Editing a minibinder against an Acinetobacter HicB antitoxin

The starting design is a 70-residue minibinder that lays its strands across a helix and a strand of its target, a HicB family antitoxin from an Acinetobacter type II toxin-antitoxin system.

Target sequence: MKETLKYKGFYGSMEFSLEDECLVGEVLFVQSKIIFIGDTIAELKQAFEEAVDSYLDHCEAKKIEPEKPLSGTFNVRISPDLHKKLSIQAFEDECTLNSCVANAIQFYLEHYKLELQRQELAHNLKTASFELTSNVVRIHELYTSSRIDSLTMVSSYGSAKPLTPSKHS

Starting design: MKIEKKRGNPKIIKYINEETKNEVLAYIREINGKERYSLSIFTDEPPEGYRKFKKNLTKEEAEEEIKKYL

Folding the sequences together gives this model.
């Protein structure tokens, strides 16, 4: 999982450079190569903000329209088969190809979020189950000083396999 | 030439040629008691909006690059 810096509608990366012994970042989703550095996260964030401000000041001084990250227009290359299938689907749905692509992207993003939420919940349930099992065993040992009665690993919590998202085509 | 100094660590210095509007943003770090410069150079050279980044320069090297591009 990678976190990004955010400032004035721009995004910045954060990476450690072992060779340079500092943090290094780059402004994301723009064609301009804007790099910033710092020795701490706080310093890197300040350097990012200064880099963005410097870029914007430069654009204003040169009367250049600043790049707007993530404009909503981009180019993709897909197989001829996918292009054909999608074009036929758009025709049948009485929508533009562009609209069909936009809907497909939205559907993908919604399923991605739901899957991450499912995975996080499953992790939290496993963590909670482990803590509960450990506490029960410890309490039992304190009160009985005897063998733990055939306590099997609590491996059967949640008996259903995760469902895979269904696709519509 | 206009020099704008920003407080922080690393030290950040912005150099501006007011005639051309070219800019250099310098990040200055102290490594083993010596200052090392990293430069973000923004010029009006093709392709549009291209920036150059040069790292780990000595002060003398940085001064030459700033003079060259500013």
């Amino acid at each position: 999982m990678k976190e990004t810096l955010k400032y004035k509608g721009f995004y910045g990366s954060m990476e450690f450079s072992l060779e340079d012994e500092c943090l290094v970042g780059e402004v994301l989703f723009v064609q301009s190569k804007i790099i910033f550095i710092g020795d701490t996260i706080a310093e890197l964030k300040q350097a990012f903000e200064e880099a963005v401000d410097s870029y914007l000041d430069h654009c204003e001084a040169k009367k250049i329209e600043p790049e707007k990250p993530l404009s909503g227009t981009f180019n993709v290359r897909i197989s001829p088969d996918l292009h054909k299938k999608l074009s036929i689907q758009a025709f049948e749905d009485e929508c533009t190809l562009n609209s069909c692509v936009a809907n497909a992207i939205q559907f993908y993003l919604e399923h991605y979020k739901l899957e991450l939420q499912r995975q996080e919940l499953a992790h939290n349930l496993k963590t909670a189950s482990f803590e509960l099992t450990s506490n029960v065993v410890r309490i039992h040992e304190l009160y009985t000083s005897s063998r733990i009665d055939s306590l099997t690993m609590v491996s059967s919590y949640g008996s259903a396999k995760p469902l895979t998202p269904s696709k519509h085509s | 030439m206009k020099i704008e100094k920003k407080r922080g660590n690393p030290k950040i210095i912005k150099y501006i040629n007011e005639e051309t509007k070219n800019e250099v943003l310098a990040y200055i770090r102290e490594i083993n008691g010596k200052e090392r410069y990293s430069l973000s150079i923004f010029t009006d050279e093709p392709p549009e909006g291209y920036r150059k980044f040069k790292k780990n320069l000595t002060k003398e090297e940085a001064e030459e690059e700033i003079k060259k591009y500013l």

In the middle of the interface, binder Ile12, Leu25 and Phe42 rest on the target helix, while Tyr27 and Phe53 cover the target strand from Ile35 to Ile37. Around them, polar binder side chains meet target Asp20, Asp39 and Asp57. Every structure and outcome here is a computed prediction, not a laboratory measurement.

1. R29V replaces binder Arg29, which hydrogen-bonds to the backbone of target Asp20 and Glu21, lies against Cys22 and Ile37, and forms a salt bridge with Asp39. Predicted binding is far weaker than for the starting design. The variant cannot be placed reliably, probably because valine has neither the reach nor the charge to make those polar links.

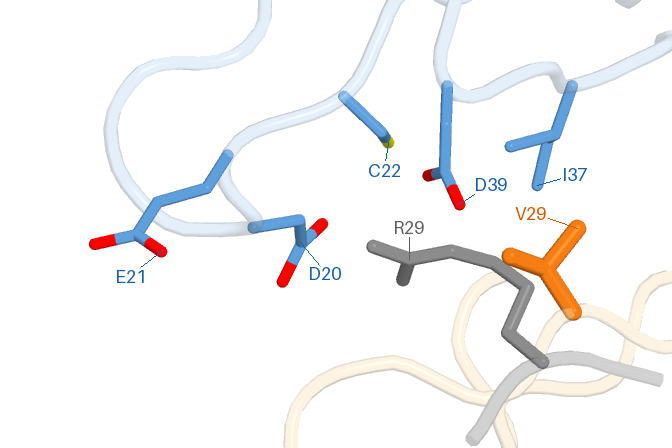
R29V beside target Asp20, Glu21, Cys22, Ile37 and Asp39, with the old side chain gray, the new one orange and target residues blue. Only one of the repeated predictions is pictured each time, with dashes for its possible hydrogen bonds; the discussion ignores those that don't recur across predictions.

2. F53W enlarges a binder strand residue that rests on target Ile35. The variant scores above the starting design and becomes the best design so far. Trp53 touches both Ile35 and Ile37, so wider hydrophobic coverage may explain the gain, although contacts also shift elsewhere.

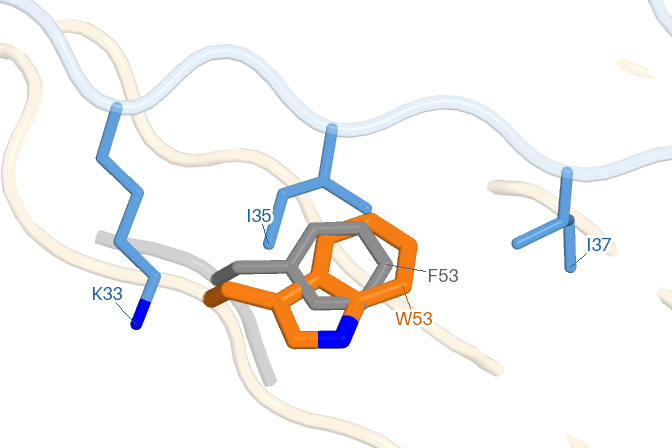
F53W with target Lys33, Ile35 and Ile37.

3. L25F, D44S and P47N come together. Binder Leu25 now sits against target Ser54, while the binder's loop residues Asp44 and Pro47 graze target Lys62 and Gln31, respectively. The combination is a much poorer predicted binder and is dropped. No dependable pose emerges; crowding by the ring or a loosened loop could be responsible.

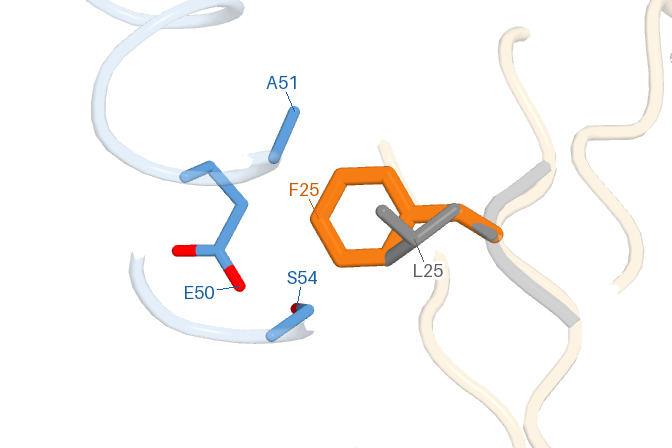
L25F with target Glu50, Ala51 and Ser54.

4. N56M alters a binder loop residue that hydrogen-bonds to target Asp20. The edit is predicted to diminish binding, so Asn56 stays. Methionine only brushes Asp20, presumably because its side chain has no hydrogen bond to offer a carboxylate.

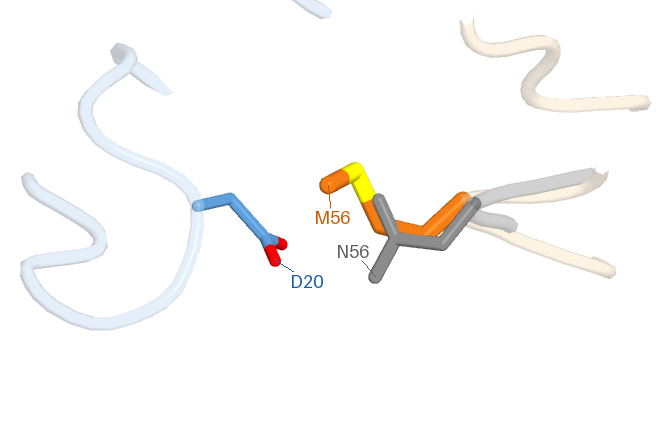
N56M with target Asp20.

5. N9S shortens a residue in the binder's first strand that hydrogen-bonds to target Asp39. It scores below the best design so far. Ser9 keeps no steady hold on the target, perhaps for lack of reach, and binder Lys5 loses its salt bridge to target Glu50.

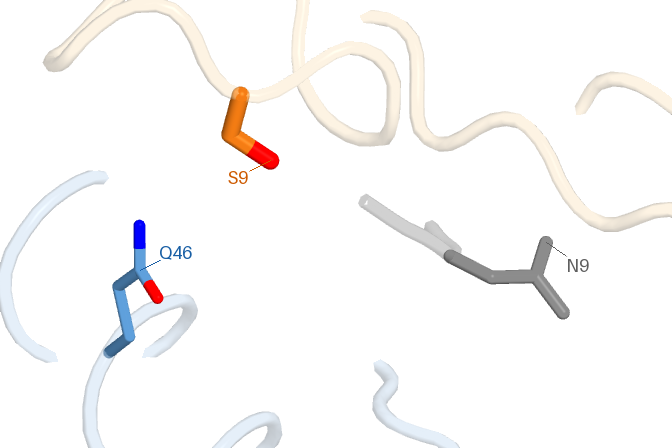
N9S with target Gln46.

6. Y27F removes the hydroxyl from binder Tyr27, which lies on target Phe36 and Ile37. Predicted binding is weaker, and the edit is set aside. Phe27 touches target Ile35, Phe36 and Ala47, but both it and binder Trp53 lose Ile37. Uncovering that hydrophobic side chain may be the cost.

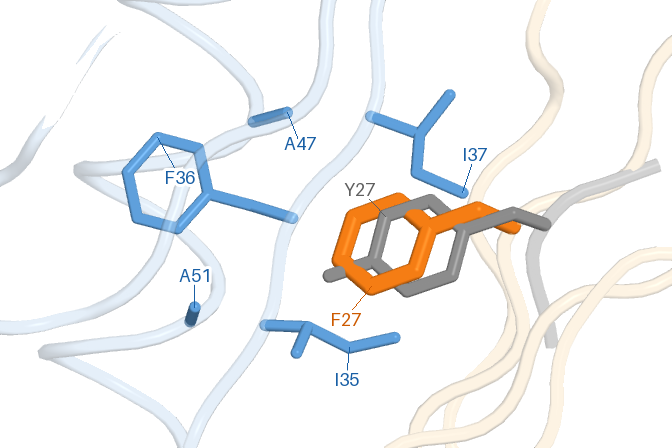
Y27F with target Ile35, Phe36, Ile37 and Ala47.

7. K6E, P46G and Y50F change one strand position and two loop positions. Binder Lys6 lies along target Glu43 and Gln46, binder Pro46 has no consistent partner, and binder Tyr50 meets target Ser32. The variant scores far below the best design so far. Its placement is uncertain; an acid near the target's glutamates and a more flexible loop are both plausible causes.

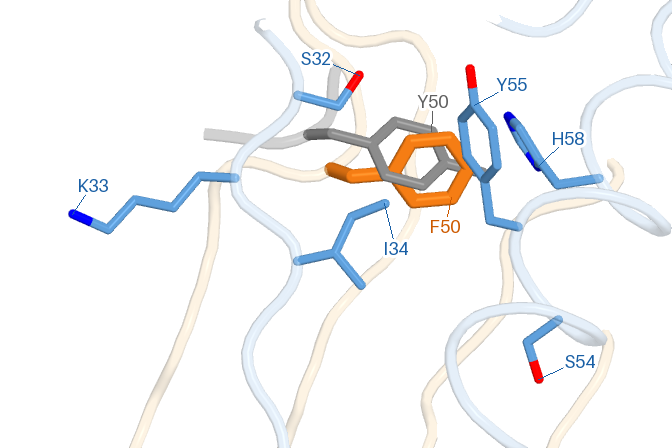
Y50F with target Ser32, Lys33, Ile34 and Tyr55.

8. N9R, K21R and L25K are made at once. Binder Asn9 hydrogen-bonds to target Asp39; binder Lys21 makes a backbone hydrogen bond to target His58 and leans on Ala61 and Lys62; binder Leu25 touches target Ser54. Together they are predicted to diminish binding sharply, and none is kept. There is no trustworthy pose to inspect. Burying a charge at position 25 could be costly, but that edit is not isolated.

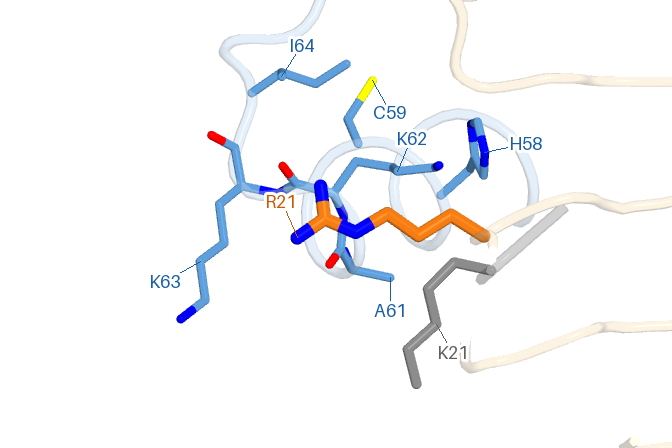
K21R with target His58, Ala61 and Lys62.

9. E23I, Y27F and R51P act on binder Glu23, which touches target His58; binder Tyr27, on target Phe36 and Ile37; and binder Arg51, which skims target Lys33. This is a better predicted binder, and all three edits carry forward. Ile23 spans Ser54, Asp57 and His58 on the target helix, Phe27 covers target Phe36, Ile37 and Ala47, and Pro51 fits against target Lys33 and Ile34. Broader packing probably helps. Y27F scored lower alone, so its companions seem to offset it or change how it sits.

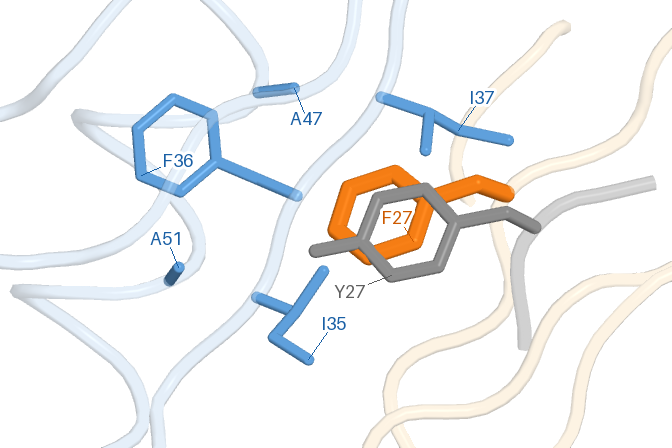
Y27F with target Phe36, Ile37, Ala47 and Ala51.

10. K21R is now tried alone, at the binder strand position that meets target His58, Ala61 and Lys62. Predicted binding weakens, and lysine remains. Arginine keeps the same backbone hydrogen bond and packing, so the contacts do not explain the result.

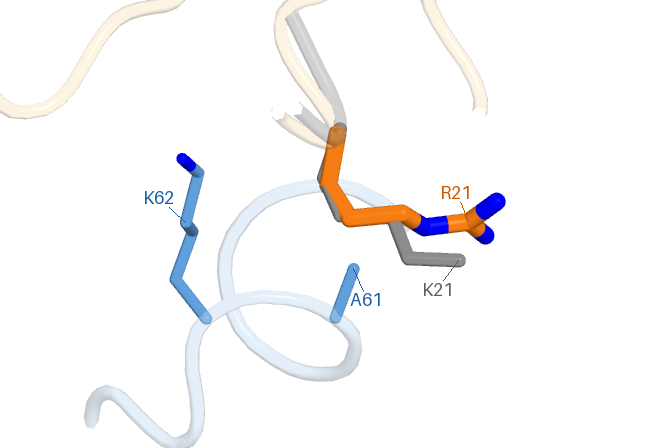
K21R with target Ala61 and Lys62.

11. I12P replaces a binder strand residue nestled against target Gln46, Ala47 and Glu50. The variant is a poorer predicted binder and is discarded. Of those partners, Pro12 retains only Glu50. Proline also lacks the backbone amide hydrogen used in strand pairing, which may disturb the sheet.

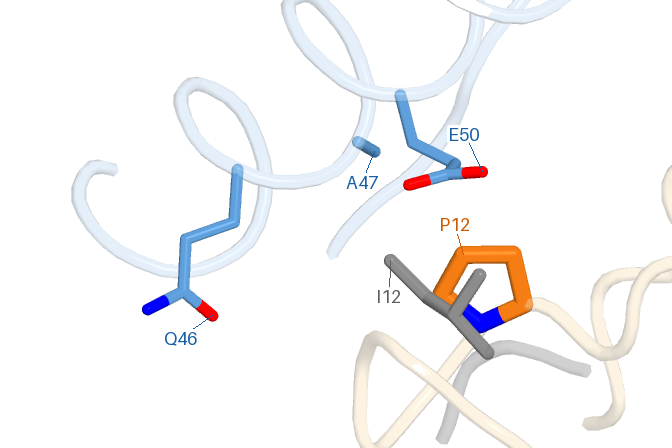
I12P with target Gln46, Ala47 and Glu50.

12. K14M removes the charge from binder Lys14, which touches and hydrogen-bonds to target Ser54 and forms a salt bridge with Asp57. Predicted binding is much weaker, so Lys14 stays. The variant finds no convincing pose. Since methionine is similar in size, the charged tip is probably what matters.

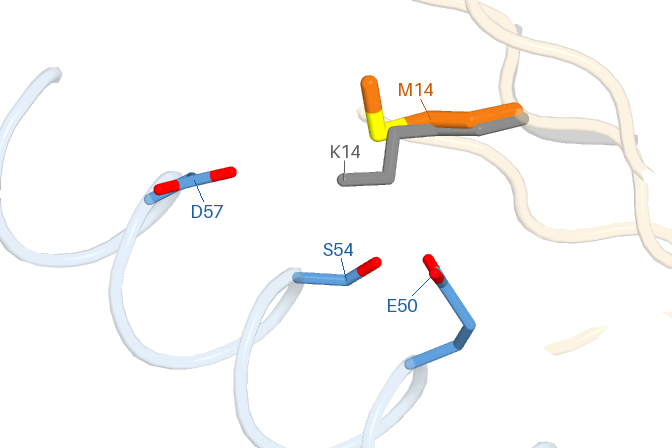
K14M with target Glu50, Ser54 and Asp57.

13. G8K adds a side chain in the binder's first strand, where Gly8 has no steady target contact. The edit is predicted to boost binding and joins the best design so far. Lys8 lies against target Glu50, while binder Lys6 gives up its salt bridge there. The added packing, with a positive charge near an acidic stretch of helix, may account for the gain.

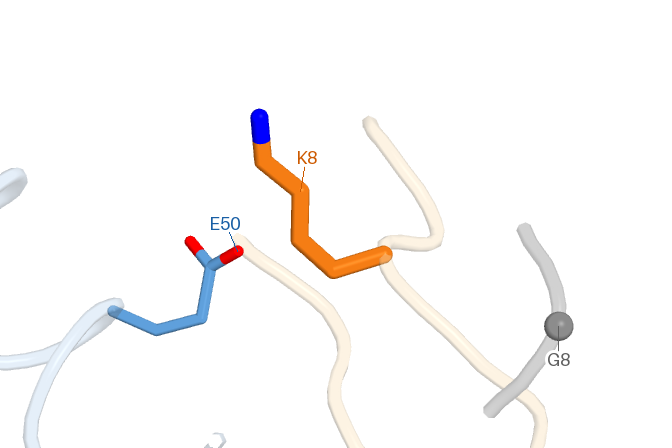
G8K with target Glu50.

14. N22E, G49L and W53F are combined. Binder Asn22 hydrogen-bonds to target Lys62, binder Gly49 makes a backbone hydrogen bond to target Ser32, and binder Trp53 covers target Ile35 and Ile37. The set scores below the best design so far. Glu22 merely grazes target His58, Leu49 has no lasting contact, and Phe53 keeps only Ile35. Any of these losses could contribute.

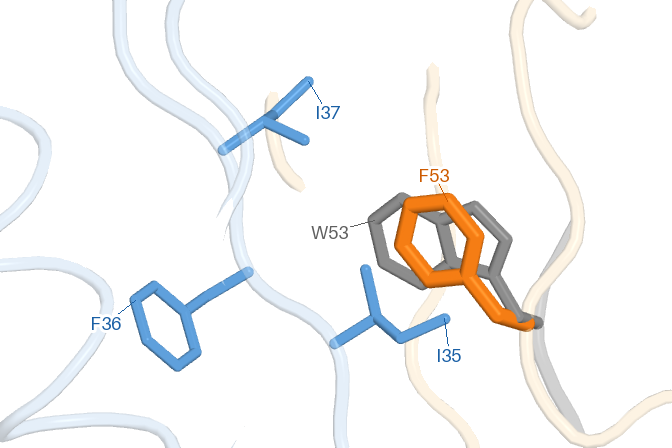
W53F with target Ile35, Phe36 and Ile37.

15. Y50Q exchanges the binder loop ring that touches target Ser32 for an amide. Predicted binding is essentially unchanged, and the edit is not adopted. Gln50 makes no steady contact, but binder Pro51 now reaches Ser32, which may compensate.

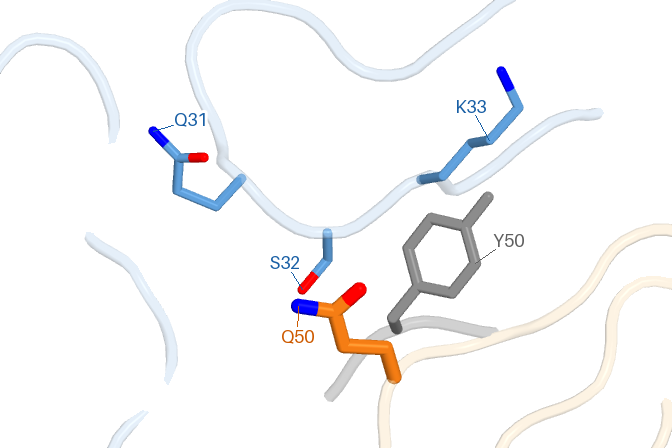
Y50Q with target Gln31, Ser32 and Lys33.

16. S40L, Y50Q and W53F alter binder Ser40, a strand residue just reaching target Ile35; binder Tyr50, on target Ser32; and binder Trp53, on target Ile35 and Ile37. Predicted binding is stronger, and all three are kept. Leu40 bridges Ile34 on the target strand and Ala51 on its helix, Gln50 lightly touches target Gln31 to Lys33, and Phe53 holds Ile35. Binder Ser38 also picks up Ile37. With Y50Q neutral alone, the leucine is a plausible source of the gain, though its effect cannot be separated from the others.

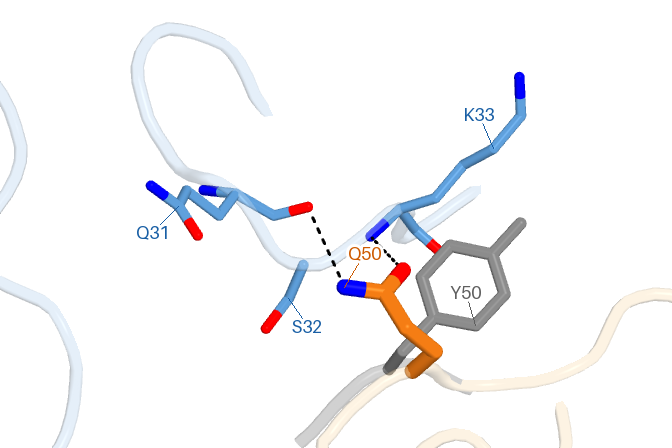
Y50Q beside target Gln31, Ser32 and Lys33.

The design from trial 16 is the best overall, a far better predicted binder than the start, with a confidently modelled interface. It carries G8K, E23I, Y27F, S40L, Y50Q and R51P, and position 53 is back to phenylalanine.

Final design: MKIEKKRKNPKIIKYINEETKNIVLAFIREINGKERYSLLIFTDEPPEGQPKFKKNLTKEEAEEEIKKYL

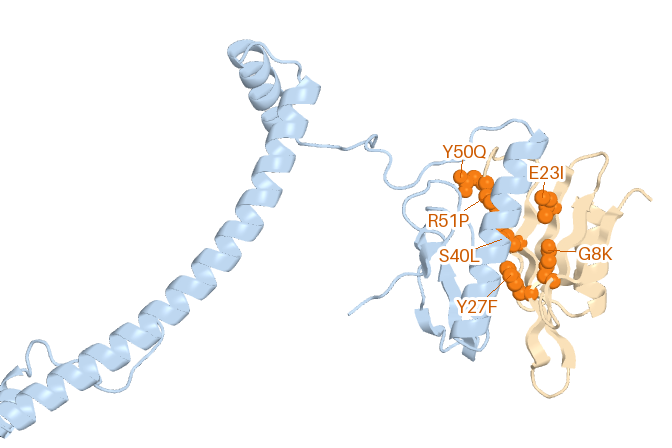
The whole final complex, with the target pale blue, the binder pale orange and side chains that differ from the start as orange spheres.

Against this target, the predictions favor a hydrophobic center: binder Ile12, Ile23, Leu25 and Phe42 on the target helix, Phe27 and Leu40 linking that helix to the target strand, and an aromatic ring at position 53 over target Ile35. Several of these arrived in groups, so their individual worth is uncertain. Around the center, the predictions favor positive side chains facing the target's acids, above all binder Arg29 at Asp39 and Lys14 at Asp57, with Lys8 beside Glu50. They also prefer asparagine to the alternatives tried at binder positions 9 and 56, and lysine to arginine at 21, while position 50 accepts tyrosine or glutamine. They argue against neutralizing position 14 or 29, putting proline in the strand at 12 and, more tentatively, leaving target Ile37 uncovered or replacing binder Leu25 with a ring or a charge.